# Reshaping a nanobody against a plant peptidylprolyl isomerase

The target is a peptidylprolyl isomerase from Pentapetalae.

Target sequence: MKVPMVTTESGLQYKDIKVGRGPSPPVGFQVAANYVAMVPSGQIFDSSLEKGRPYIFRVGADQVVKGLDEGILSMKVGGLRRLYVPGSLAFPKGLTSAPGRPRVAPNSPVVFDVSLEFIPGLESDDE

Starting nanobody, numbered sequentially along the chain: QVQLVETGGGLVQAGGSLRLSCAASGNLLRFFNMGWYRQAPGKQRELVAAIDFAGSTKYADSVQGRFTISRDNAKNAVYLQMNSLTPEDTAVYFCNAGTPESAISIRLQDYWGQGTQVTVSS

Here is the predicted structure of the unmutated complex.
């Protein structure tokens, strides 16, 4: 099965591995999302799944790296998206990761697998 | 956004006890590391007790053995049981909710309650 690559005006690229059935997050809403963050080799530098819970943040509010902040707005709840994030939209100054995890070089591209789990306060018809 | 509301403050005699409660809006408390801070007049805000999302606790040395932090995710609340109070515990007590560390975060987000006054008389 082919999954099409989408390229946005900012240079962010993504593939929808699973398209969700729920709503998309309005700008300014909090979301609960799971992620796996990888360097280009595929090594993981952070993962919400290993921490055992989704991460909560407000979309469109500069609380998370720019590529994620942009890339989640068009997702639907229940979706899984792979984001191919250019370095300017990720960690322009690089990242010193947790012990045992790869460092992220300045301006290095990264890959995020993102699951949009739910939007607190936004009712859906699944319950 | 997340709003935190503290209750349970008041006036108590030395040696007495109080239980502070902090309720979070939106049933979101389970996603946060929670803490109680206090600020006495003329002093800096200091950590009193913290409890992470997994239940692990930390306490300031000055309250160790006297105060107990707990969380009840089903009631969307965190508590501070304060025993053997002394006048030096007099302060405004603030509930705090902090996002756990994440590499994807570029701005840490802490949420604070308005505070509840605890006054311990001799």
């Amino acid at each position: 099965m082919k999954v099409p690559m989408v390229t946005t005006e900012s240079g962010l690229q993504y593939k929808d591995i699973k398209v969700g059935r729920g709503p998309s997050p309005p700008v300014g809403f909090q979301v609960a999302a799971n992620y796996v963050a990888m360097v280009p080799s595929g090594q993981i530098f952070d993962s919400s799944l290993e921490k055992g819970r989704p991460y909560i943040f407000r979309v469109g509010a500069d609380q998370v790296v720019k590529g994620l902040d942009e890339g989640i707005l068009s997702m639907k709840v229940g979706g899984l998206r792979r984001l191919y994030v250019p370095g300017s939209l990720a960690f322009p100054k690089g990242l010193t990761s947790a012990p045992g995890r790869p460092r992220v070089a300045p301006n290095s591209p990264v890959v995020f697998d993102v699951s949009l789990e739910f939007i607190p306060g936004l009712e859906s018809d699944d319950e | 956004q997340v709003q935190l509301v503290e209750t349970g403050g008041g006036l108590v005699q030395a040696g007495g006890s109080l239980r502070l409660s902090c309720a979070a809006s939106g049933n979101l408390l389970r996603f946060f590391n929670m803490g109680w801070y206090r600020q006495a007049p003329g002093k800096q805000r200091e950590l009193v007790a913290a409890i992470d999302f997994a239940g692990s606790t930390k306490y300031a040395d000055s309250v160790q053995g006297r105060f107990t932090i707990s969380r009840d995710n089903a009631k969307n609340a965190v508590y501070l049981q304060m025993n053997s109070l002394t006048p030096e515990d007099t302060a405004v007590y603030f509930c705090n909710a902090g996002t756990p560390e994440s590499a994807i975060s570029i701005r840490l987000q802490d949420y604070w309650g308005q505070g509840t006054q605890v006054t311990v008389s001799s």

All structures and outcomes here come from model predictions, and none from experiment.

## 1. L28F and F32V

The first mutant carried two CDR1 swaps. The nanobody's L28 rested against target P120, while its F32 had no consistent partner. When L28F and F32V were introduced into the template, the best design so far, predicted binding weakened. The mutant had no reliable pose. A rigid ring may have fitted poorly beside P120, or valine may have supported the loop less well.

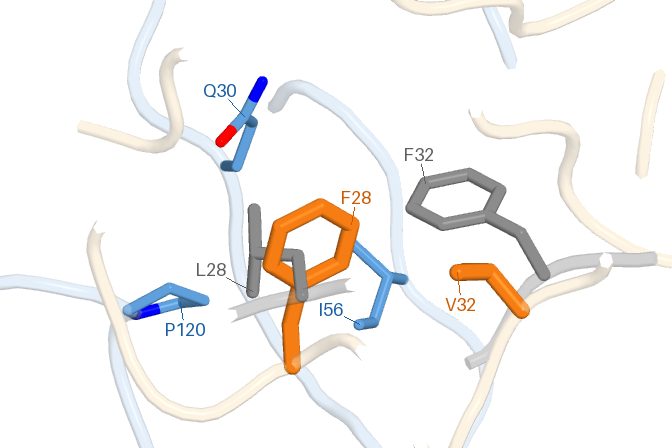
L28F and F32V near target Q30, I56 and P120, with old side chains in gray, new ones in orange and target residues in blue. In every panel, a dashed line is a polar contact in that particular model; the text counts only contacts that most of the models share.

## 2. S102W and Y111W

In CDR3, S102 hydrogen-bonded to target Y35 and lay against Y55, while Y111 hydrogen-bonded to target Q30. With S102W and Y111W, predicted binding weakened sharply, and no trustworthy pose emerged. Both hydroxyls were gone, and tryptophan may have been too large for the serine's space, though neither swap could be blamed individually.

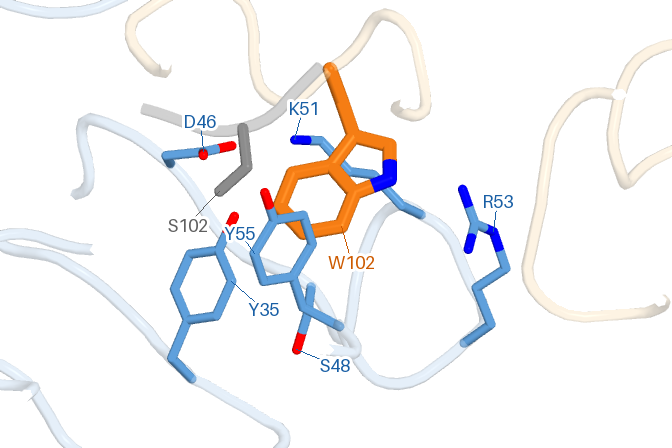
S102W, overlaid on the template's pose, near target Y35, D46, K51 and Y55.

## 3. S102F and A103V

This mutant changed S102, beside target Y35 and Y55, along with A103, which touched target F45 and D46 and hydrogen-bonded to D46 through its backbone. For predicted binding, S102F with A103V was strongly detrimental. The model could not place the nanobody with confidence. Both mutants with an aromatic ring at 102 had fared badly, suggesting crowding there, although each carried a second swap.

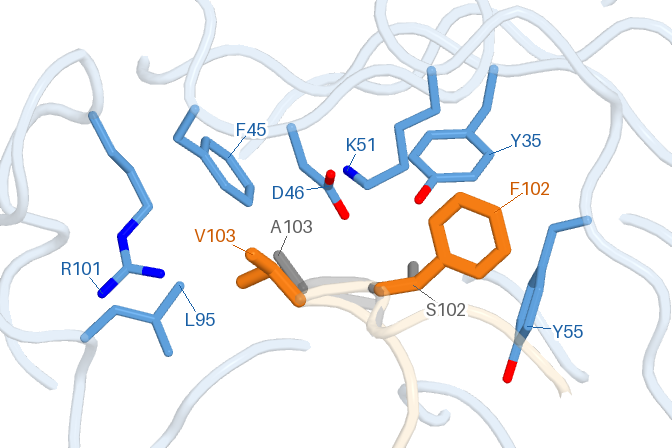
S102F and A103V near target Y35, F45, D46 and Y55.

## 4. A103S and I104V

Next to A103 and its target partners F45 and D46, the nanobody's I104 nestled among target Y35, Y55, V64, L68 and F112, with a backbone hydrogen bond to V65. When A103S and I104V were introduced, modelled binding weakened. The pose was again uncertain. The shorter valine may have underfilled the hydrophobic pocket, and serine may have been too polar beside F45.

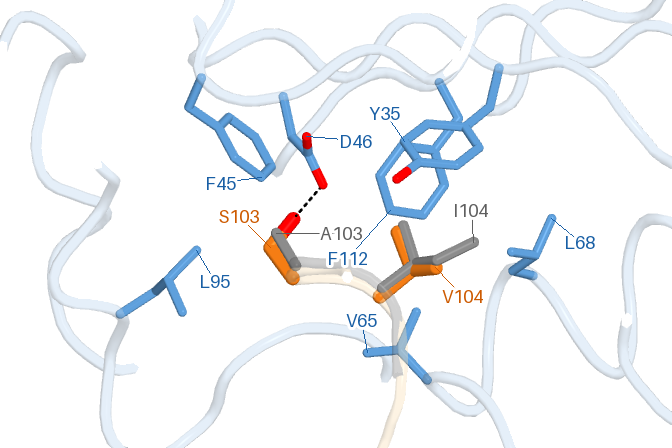
A103S and I104V near target F45, D46, L68 and F112.

## 5. A103V and I106Q

The nanobody's A103 sat against target F45 and D46, while I106 lay along target D62 through V65, bonded backbone to backbone with Q63. With A103V and I106Q, predicted binding held steady, so the template was kept.

V103 additionally reached target L95, and Q106 kept the backbone bond, but contact with D62 was lost, as was that between I104 and target L68. A main-chain bond can survive a change of side chain, which may explain the tolerance at 106. The accommodation of V103 also pointed to S102F as the likelier problem in mutant 3.

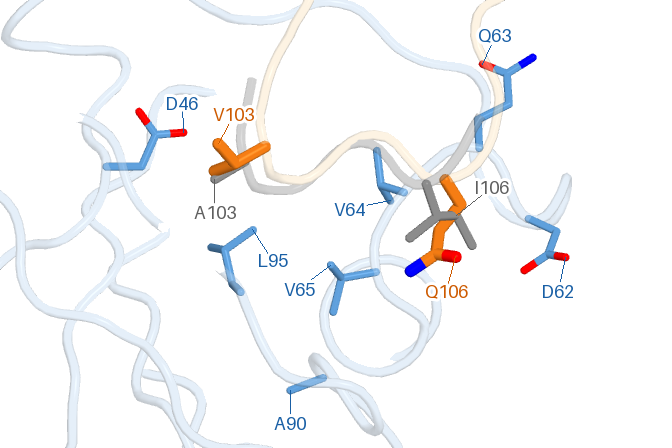
A103V and I106Q near target D46, Q63, V65 and L95.

## 6. L28E

This swap put a negative charge in place of the leucine touching target P120. For computed binding, L28E was severely detrimental, and the mutant lacked a dependable pose. Proline offers a carboxylate no compensation for shedding water. Together with mutant 1, this suggested that the position suits a nonpolar side chain of modest size.

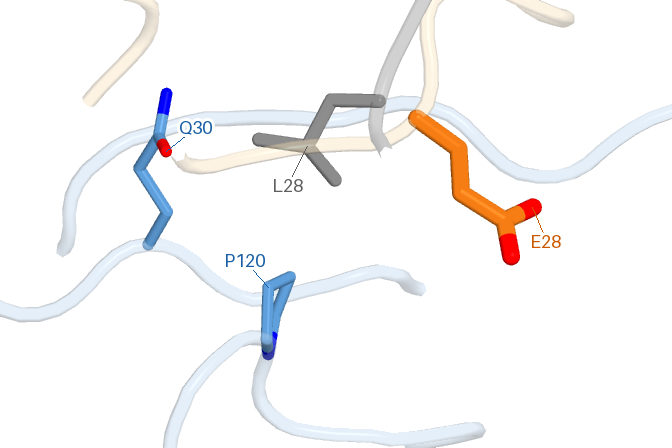
L28E, overlaid on the template's pose, near target Q30 and P120.

## 7. F31Y and N33D

In CDR1, F31 lay against target P54, I56 and F118, and N33 had no regular partner. When F31Y and N33D were introduced, predicted binding improved greatly, and this mutant became the template.

Y31 kept the ring's contacts and gained a backbone hydrogen bond to target R53, while D33 formed a salt bridge with the same arginine. Aspartate is close to asparagine in shape, so it plausibly added a complementary charge with little disturbance. Neither swap was tested alone, leaving their shares of the gain unknown.

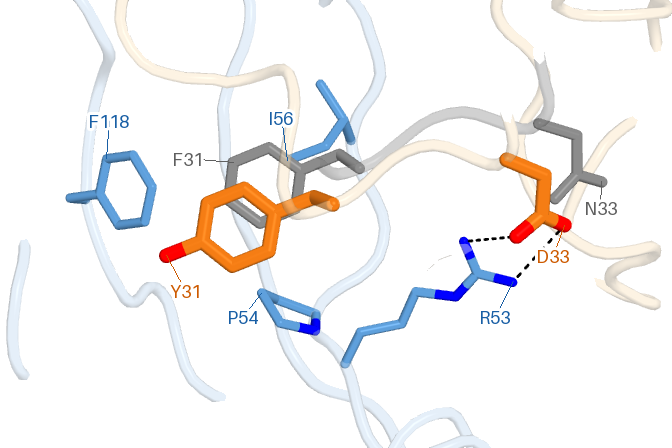
F31Y and N33D near target R53, P54, I56 and F118.

## 8. T99Q

The nanobody's T99, in CDR3, touched target Y55. With T99Q, predicted binding improved, and the swap joined F31Y and N33D in the template. Q99 retained Y55, extended to target I56 and hydrogen-bonded to that residue's backbone. The longer side chain probably let its amide reach a strand backbone group that threonine could not.

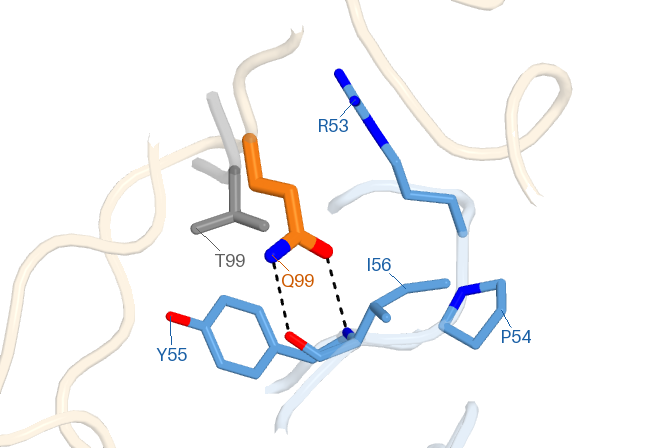
T99Q near target R53, P54, Y55 and I56.

## 9. S105A

The nanobody's S105 both touched and hydrogen-bonded to target Y55. For modelled binding, S105A was neutral, and it was not carried forward. Alanine kept the packing without the hydrogen bond. That bond apparently added little, perhaps because water could serve as an equally good partner.

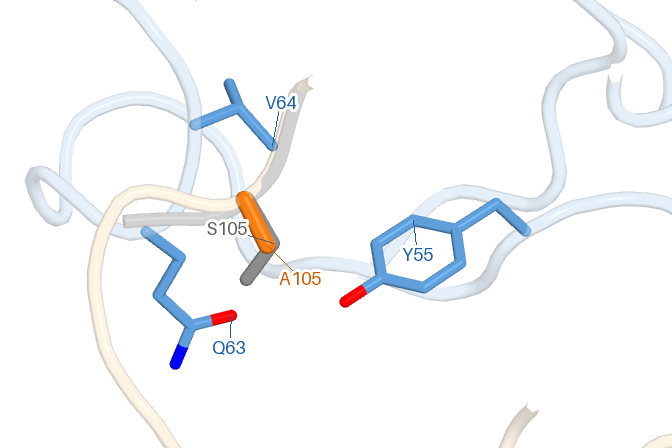
S105A near target Y55, Q63 and V64.

## 10. F32L

In the current template, F32 leaned on target I56. When F32L was introduced, predicted binding was essentially unchanged, and phenylalanine stayed. Leucine made the same contact, suggesting that a sizeable nonpolar side chain sufficed without being aromatic.

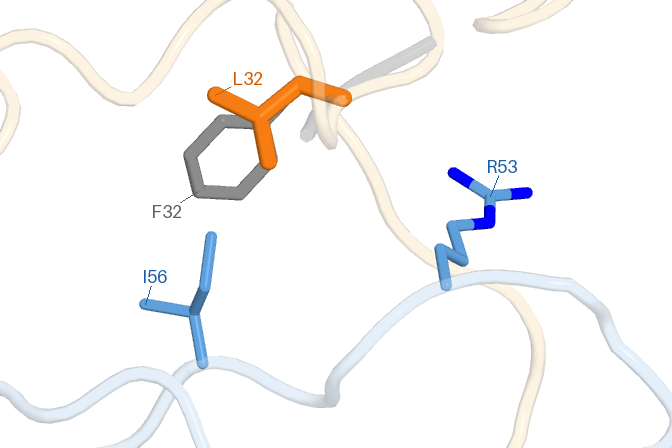
F32L near target R53 and I56.

## 11. Y31K and G98R

The nanobody's Y31 covered target P54 and I56, with its backbone bonded to R53, while G98 only grazed that arginine. With Y31K and G98R, predicted binding weakened.

K31 kept the backbone bond and I56, touched target F118 and formed a salt bridge with E127, but lost P54. R98 found no stable partner, and the nanobody's P100 lost target K51. A salt bridge to the target's probably mobile last residue may have been a poor trade for the ring, and added positive charge near R53 may also have hurt.

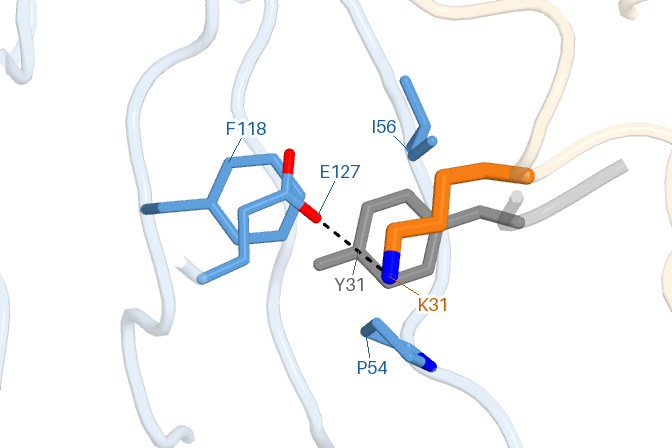
Y31K near target P54, I56, F118 and E127.

## 12. G26N and N27V

In CDR1, G26 had no lasting target contact and N27 just brushed target F118. For expected binding, G26N with N27V was detrimental. N26 gained a backbone hydrogen bond to target R58 and V27 met Q30, while L28 lost the contact it had by then with target I56. The contacts did not clearly explain the decline, though glycine and asparagine both permit backbone turns that the new sequence may have strained.

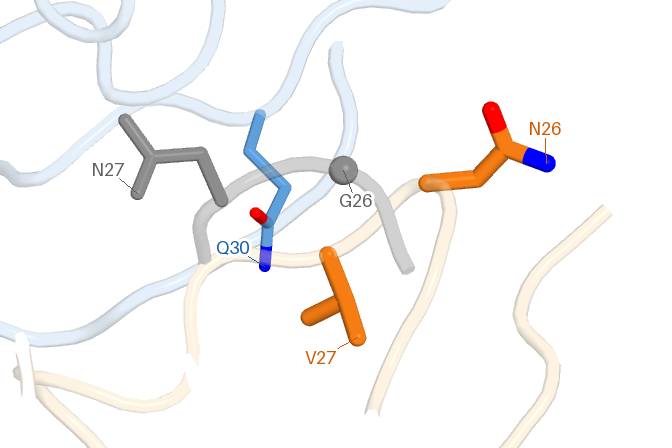
G26N and N27V near target Q30, with the earlier nanobody overlaid on the new pose.

## 13. S102P and D110E

The nanobody's S102 still hydrogen-bonded to target Y35 and touched Y55, whereas D110 had no steady partner. When S102P and D110E were introduced, predicted binding stayed about level, and the template stood.

P102 packed against both tyrosines, and E110 remained unengaged. The nanobody's E101 lost its backbone bond to target K51, and I104 lost Y55 and V64. Set beside the aromatic swaps, this suggested that compactness at 102 mattered more than the hydroxyl.

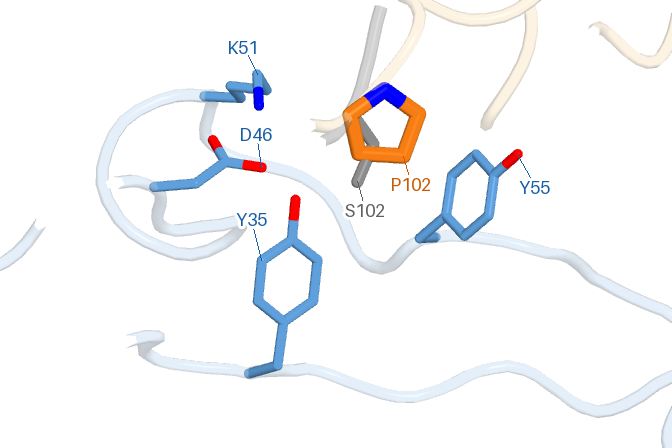
S102P near target Y35, D46, K51 and Y55.

## 14. D33E and F53N

The nanobody's D33 paired with target R53, and its own F53, in CDR2, lay against target G52 and R53. With D33E and F53N, computed binding weakened. E33 kept the salt bridge, while N53 touched and hydrogen-bonded to the arginine but lost G52. The small amide may have been a poor substitute for a broad ring, or the longer acid may have paired less well.

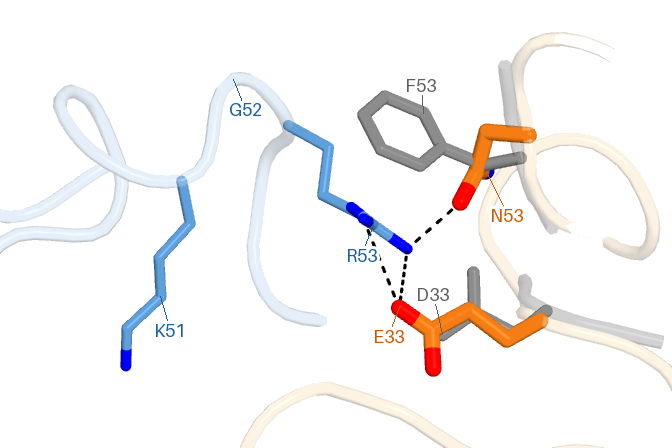
D33E and F53N near target K51, G52 and R53.

## 15. R107G

The nanobody's R107 made only glancing contact with target A61, D62 and Q63. For predicted binding, R107G was neutral, and it was not adopted. Glycine made no consistent contact, and I104 lost target Y55. The arginine seemed to contribute little, despite lying near an acidic residue.

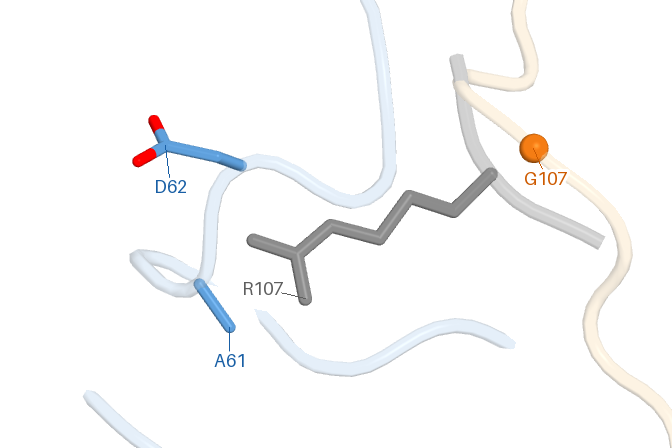
R107G near target A61 and D62.

## The resulting design

The best design was mutant 8, carrying F31Y, N33D and T99Q. Its predicted binding was far better than that of the starting nanobody, and its interface was modelled with moderate confidence.

Final sequence: QVQLVETGGGLVQAGGSLRLSCAASGNLLRYFDMGWYRQAPGKQRELVAAIDFAGSTKYADSVQGRFTISRDNAKNAVYLQMNSLTPEDTAVYFCNAGQPESAISIRLQDYWGQGTQVTVSS

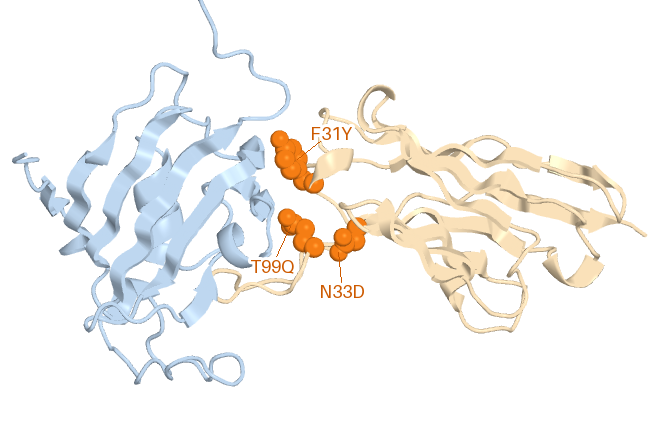
The final complex, with the target in pale blue, the nanobody in pale orange and the side chains that differ from the start as orange spheres.

## What the predictions favor for this target

The predictions favor a CDR3 that fills the target's hydrophobic pocket with I104, has compact residues at 102 and 103, and keeps backbone bonds to target D46, Q63 and V65. Glutamine at 99 adds a bond to the backbone of target I56.

Around target R53, they favor aspartate at nanobody position 33 and aromatic rings at 31 and 53, although these preferences come from paired swaps. Leucine at 28 and a sizeable nonpolar residue at 32 suit the surface around target I56 and P120. Nanobody positions 105, 106, 107 and 110 appear more forgiving.

The predictions argue against an acid at 28 and, less directly, against aromatic bulk at 102, a shorter side chain at 104, added positive charge near target R53 and replacing the G26 and N27 pair. A new hydrogen bond or salt bridge is not enough by itself: the favored designs add one while preserving the existing packing.